The starting design is a 125-residue nanobody modelled against large ribosomal subunit protein uL29.

Target sequence: MTAKELRKMSREEREKLLSELRFELIRLRGLLASGSPIENPARLREVKKAIARILTINREESLKSR

Starting nanobody: QVQLVESGGGSVQAGGSLRLSCVASGDIFSIRAMGWFRQAPGKEREGVAALRIRSGLTYYADSVKGRFTVSLDNAKNTVYLQMNSLKPEDTALYYCAAAIFLPFSPLDESEYNYWGQGTQVTVSA

A model of the two together, with the target as the first chain:
């Protein structure tokens, strides 16, 4: 999920996606802790990156609108 | 394991409407996203519409934006594809798919783990 794609979303859409990604992060951590295989081991890293990108974009928007 | 059963396909004249249904059963709480895909004769399967379950965010191929709407009925574990202003180019076998990990590219078939058998949509000129 690229920063360009995320910037095209509305603030409301990014907040909804952020909530979903945080839930996915908890789920992936639970699977790893239980020893369950994750088909793509890099997925946890990519979820973390997507969360960080959304927070950065949201902050940039807030500063511009001030 | 997740099972998906599509229904609602059929034949209509151009400009008509159809509503496809996809009922999910089995391990439905593992599902992160539902998608609709289609394959026309002689063409590769393509993503049409998708919905992320928790957020409710929807995604559409450019060729169907404004004409198709994907929606979810959680009580019935059913995803719908409302298809309006149908064109002969929409003729295809339509598949429902479910992803058990959150897709980053919701219209990419490689992100989806479970597939239905498909329902035929035929649009005559």

Numbering runs sequentially along each chain, not by an antibody scheme. All structures and effects here come from a structure prediction model, and real binding may differ.

The nanobody sits mainly against helical parts of the target. In CDR2, R52, R54, S55 and L57 cover the target's E13, K16, L17, E20 and F23. In CDR3, I100, F101, L102 and F104 reach the target's L21, E24, R27, L28, I38, R43, E46, V47 and M1, while E111 forms a salt bridge with target R43. CDR1 places R32 against target R27. Each round modifies the parent, meaning the best design so far.

## Round 1: position 102

Swapping L to R at position 102 sharply reduces predicted binding. This CDR3 leucine rests against target E20, L21 and E24, with backbone hydrogen bonds to E24 and R43. With arginine, the model cannot place the nanobody reliably. Despite the nearby glutamates, the site probably suits a compact, nonpolar side chain. The parent stays.

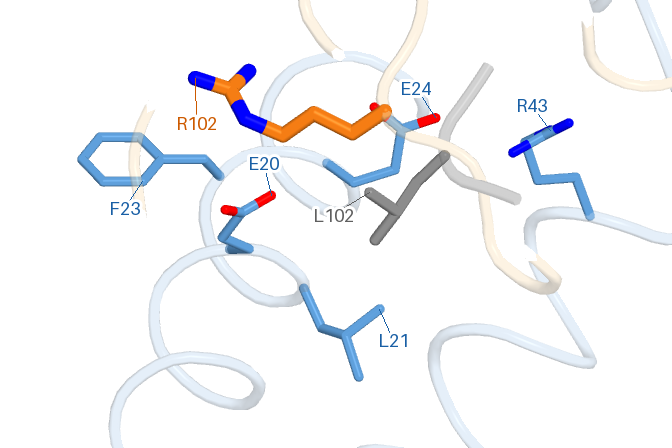
L to R at position 102 near target E20, L21, E24 and R43, with the old side chain gray, the new one orange and target residues blue. These views use one predicted model apiece and draw its polar contacts as dashes; only those that persist from model to model count as bonds in the text.

## Round 2: position 32

With R to Q at position 32, computed binding goes up. The CDR1 arginine lies against target R27, putting like charges close together. Glutamine keeps the contact and presumably relieves the repulsion. This design becomes the parent.

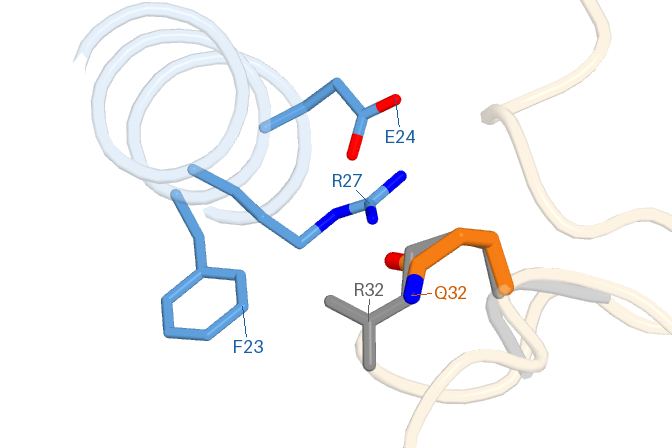
R to Q at position 32, beside target F23, E24 and R27.

## Round 3: position 34

M to L at position 34 is predicted to destabilize the complex greatly. Neither residue at this CDR1 position holds a contact with the target, but binder R54 loses its backbone hydrogen bond to target E20. The effect may be indirect, through loop positioning. The swap is dropped.

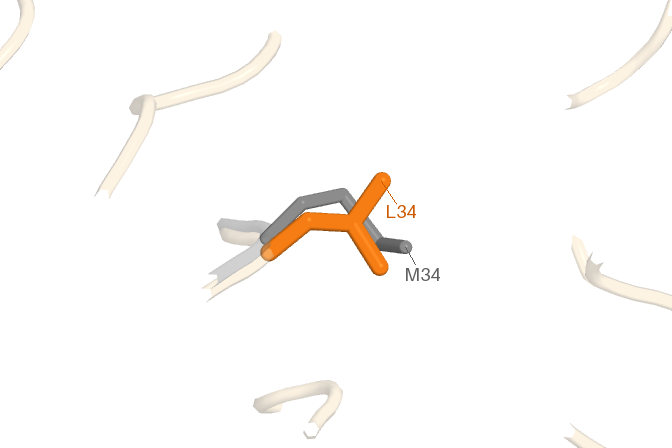
M to L at position 34, with no target residue close enough to draw.

## Round 4: positions 52, 55 and 101

R to Y at position 52, S to R at position 55 and F to H at position 101 together underperform badly in silico. Y52 keeps the contacts with target L17 and E20. R55 gains a hydrogen bond to target S19 but loses the K16 contact and serine's side-chain bond to E20. H101 hydrogen-bonds to target E39 while leaving L28 and I38.

Binder F104 gains contacts, but R54, I100 and L102 lose backbone hydrogen bonds to target E20, R27 and E24, respectively. The new polar contacts seem poor compensation, though no single swap can be blamed. None is kept.

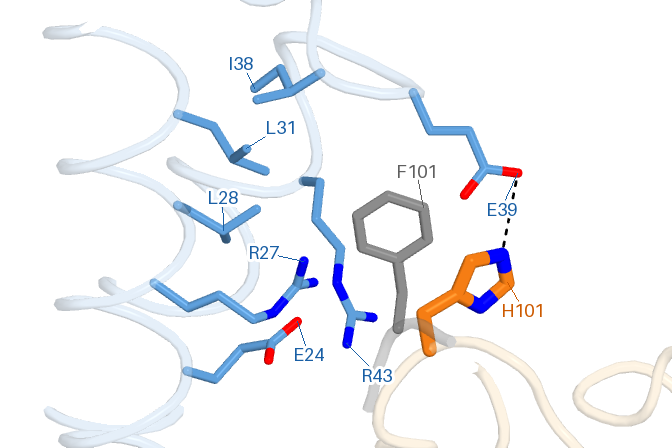
F to H at position 101, among target residues including L28, I38, E39 and R43.

## Round 5: position 113

Changing N to Y at position 113 is expected to hurt a great deal. The CDR3 asparagine only grazes target E39, and tyrosine finds no lasting partner. So small a contact change does not explain the drop. The parent keeps N113.

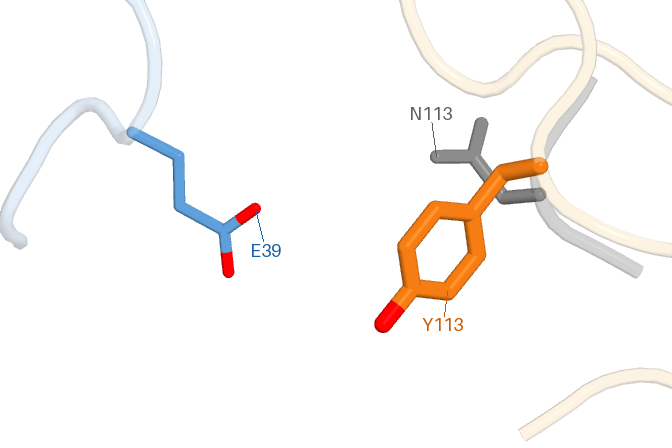
N to Y at position 113, near target E39.

## Round 6: position 28

After I to V at position 28, predicted binding is essentially unchanged. Neither side chain engages the target, and CDR1 appears to tolerate the smaller one. The parent stays.

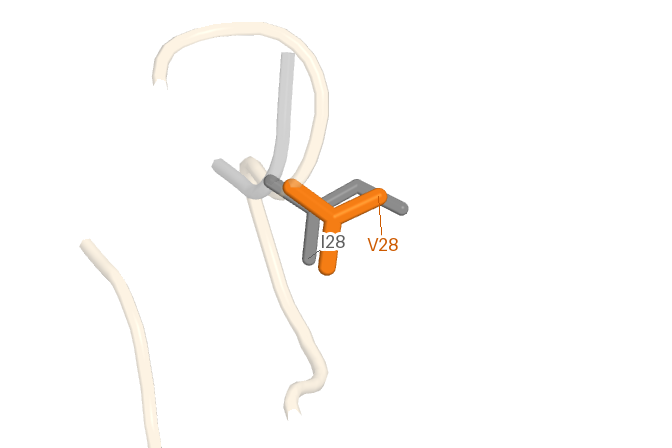
I to V at position 28, with no target residue within drawing range.

## Round 7: positions 32, 102 and 104

Combining Q to E at position 32, L to K at position 102 and F to L at position 104 sends computed binding far down. E32 loses contact with target R27 despite their opposite charges. K102 forms a salt bridge with target E20 but gives up L21 and the backbone bond to E24. L104 trades target V47 for L21 and makes a backbone hydrogen bond with M1.

Binder D62 gains a salt bridge with target K8, while binder R54 lets go of E20 and F23. A positive charge at 102 is suspect after round 1, but it is not isolated here. The set is discarded.

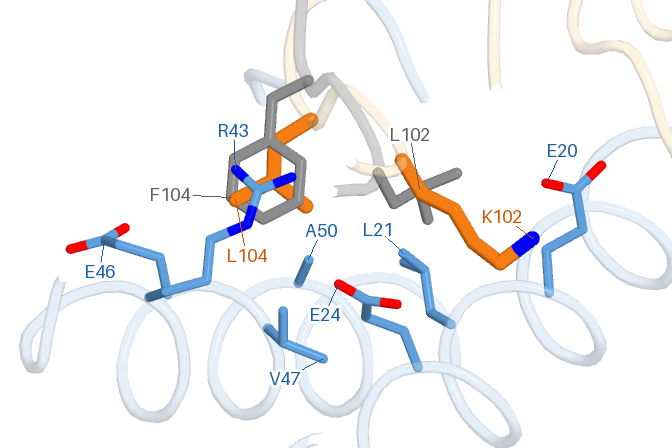
F to L at position 104 and L to K at position 102, near target E20, L21, E24, E46 and V47.

## Round 8: positions 34, 104 and 113

With M to L at position 34, F to L at position 104 and N to D at position 113, predicted binding is improved. L104 retains target M1 and E46 but releases V47. Neither L34 nor D113 makes a persistent target contact.

The contacts offer no clear explanation, and the credit belongs to the set. L34 fared badly alone in round 3, so its effect seems to depend on the other residues present. All three swaps enter the new parent.

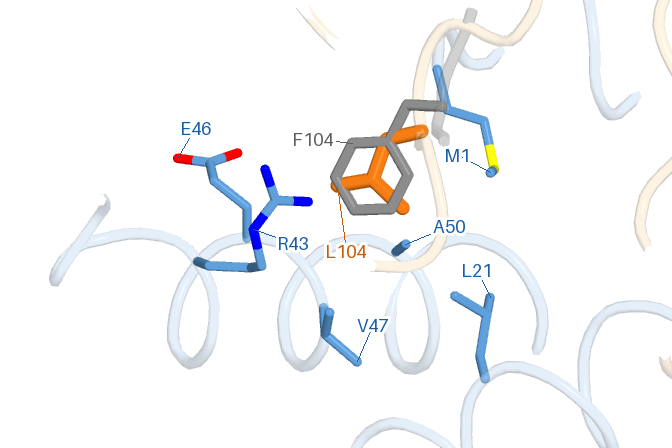
F to L at position 104, surrounded by target M1, L21, E46 and V47.

## Round 9: position 104

Going back from L to F at position 104 is predicted to destabilize the complex severely. The ring regains target V47 alongside M1 and E46, so touching more residues is no guarantee of a better fit. This isolates L104 as important when L34 and D113 are present, perhaps because a rigid ring fits less comfortably. Leucine stays.

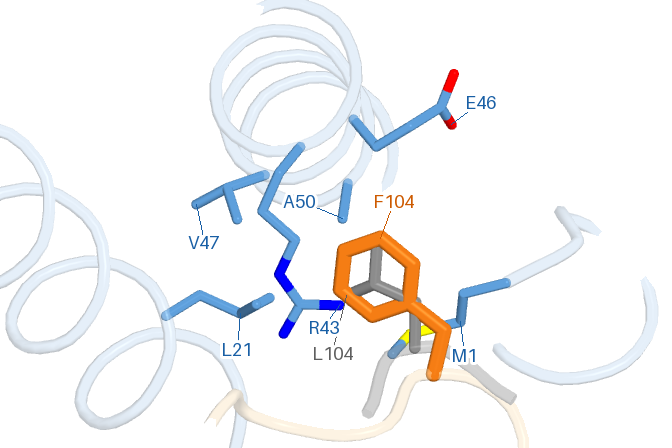
L to F at position 104, near target M1, E46 and V47.

## Round 10: position 101

F to Y at position 101 reduces predicted binding. In this parent, the CDR3 phenylalanine lies against target L28 and R43. Tyrosine keeps L28 but exchanges R43 for I38. Its hydroxyl gains no hydrogen bond to the target and may shift the ring unfavorably. F101 is retained.

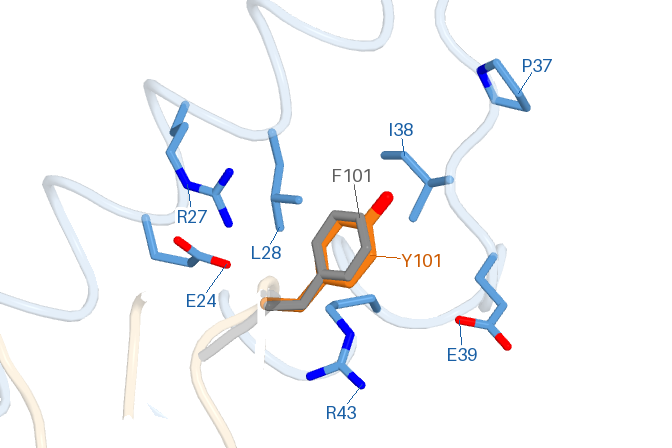
F to Y at position 101, beside target L28, I38 and R43.

## Round 11: position 32

The swap of Q to M at position 32 underperforms in silico. Methionine keeps target R27 and adds F23, while binder F101 picks up target L31. These gains do not account for the loss, though a neutral polar group may simply suit R27 better. Glutamine remains.

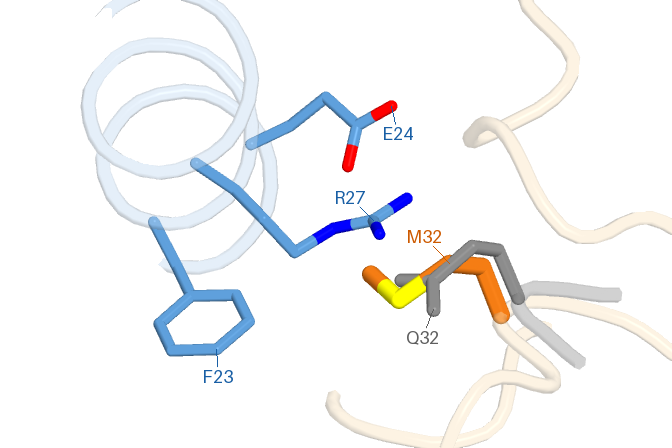
Q to M at position 32, next to target F23 and R27.

## Round 12: position 52

Computed binding goes down with R to Q at position 52. Arginine lies along target L17 and E20, which the shorter glutamine only brushes. Binder Y59 and P106 gain contact with target M1, but L104 loses it, and S55 loses target K16. Arginine's reach, and possibly its charge near E20, seems useful. The swap is not kept.

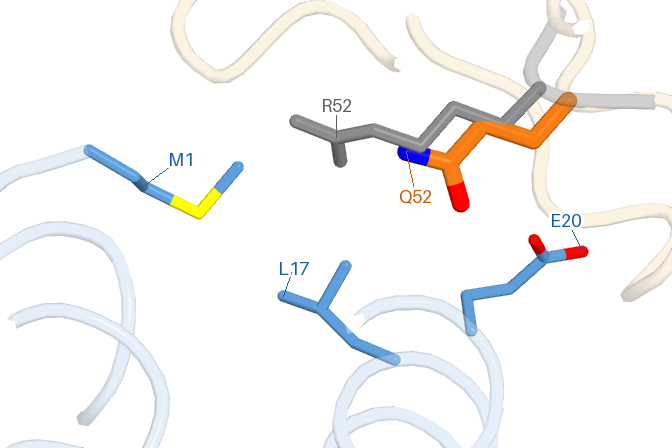
R to Q at position 52, with target M1, L17 and E20.

## Round 13: position 54

R to G at position 54 is expected to hurt substantially. The backbone hydrogen bond to target E20 survives, but the side-chain contacts with E20 and F23 vanish, and binder Q32 loses target R27. Glycine likely leaves this surface uncovered and may loosen CDR2. R54 stays.

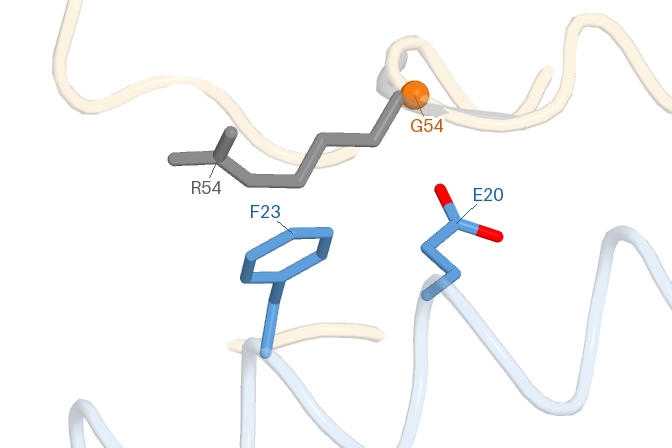
R to G at position 54, beside target E20 and F23.

## Round 14: position 104

With L to M at position 104, the design outperforms the parent in silico. Methionine touches the same target residues, M1 and E46. Meanwhile target R43 loses its backbone hydrogen bond with binder L102 and its salt bridge with binder E111. The contacts do not explain the gain, although a flexible, unbranched chain may fit more easily. This is the new parent.

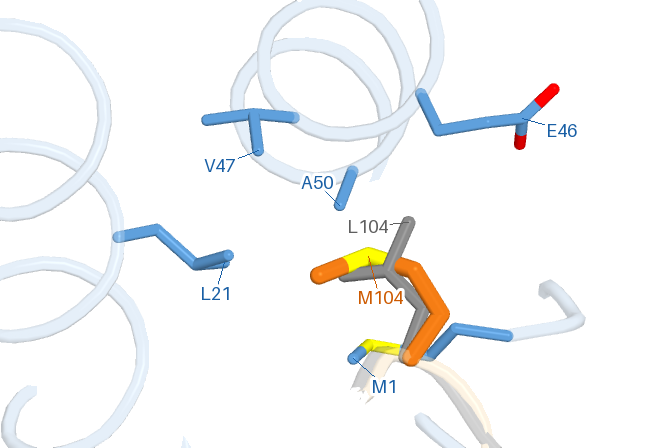
L to M at position 104, near target M1, L21 and E46.

## Round 15: positions 53, 55 and 104

Together, I to V at position 53, S to A at position 55 and M to L at position 104 greatly reduce predicted binding. V53 loses a faint contact with target E20. A55 keeps its backbone bond to E20 but lacks serine's hydrogen-bonding hydroxyl. L104 holds target E46 but not M1.

The bonds from binder L102 and E111 to target R43 return without rescuing the design. Undoing round 14 probably contributes, but the CDR2 swaps cannot be judged separately. The parent stands.

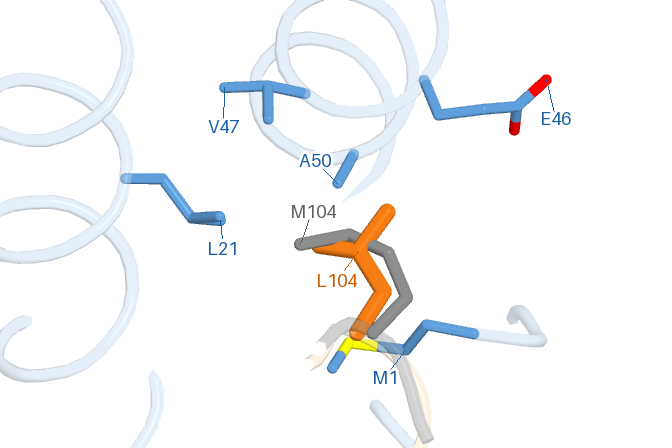
M to L at position 104, with target M1, E46 and V47.

## Round 16: position 105

S to T at position 105 leaves computed binding about level. The CDR3 serine only skims target M1, and threonine makes no consistent contact, suggesting that this side chain contributes little. Serine is kept.

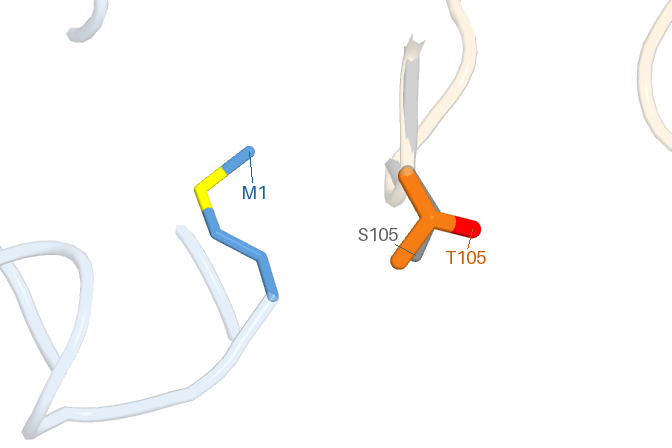
S to T at position 105, near target M1.

## The resulting design

The best design comes from round 14 and carries R to Q at position 32, M to L at position 34, F to M at position 104 and N to D at position 113. Its predicted binding is much improved over the start, and its interface is modelled with confidence.

Final nanobody: QVQLVESGGGSVQAGGSLRLSCVASGDIFSIQALGWFRQAPGKEREGVAALRIRSGLTYYADSVKGRFTVSLDNAKNTVYLQMNSLKPEDTALYYCAAAIFLPMSPLDESEYDYWGQGTQVTVSA

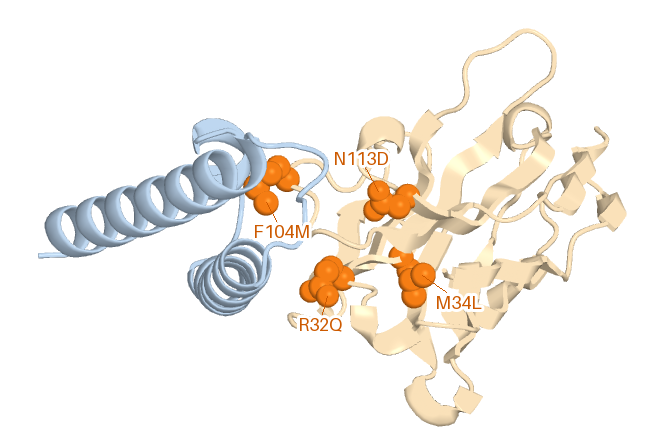
The whole final complex, with the target pale blue, the binder pale orange and side chains that differ from the start shown as orange spheres.

## What this target wants

The predictions favor a CDR2 that covers the helix around target E20, with long arginines at 52 and 54 reaching L17 and F23. Binder S55 adds a hydrogen bond and L57 adds nonpolar contact, though neither was changed alone. Opposite target R27, neutral, polar Q32 is preferred, and binder I100 supplies a backbone hydrogen bond.

In CDR3, the predictions favor hydrophobic side chains: phenylalanine at 101 against target L28, I38 and R43, leucine at 102 against E20, L21 and E24, and methionine at 104 against M1 and E46. L34 and D113 are supported only in combination with a nonaromatic residue at 104.

The models argue against positive charge at 32 or 102, shorter side chains at 52 or 54, and tyrosine at 101 or 113. Extra contacts or salt bridges are no reason by themselves to expect tighter binding.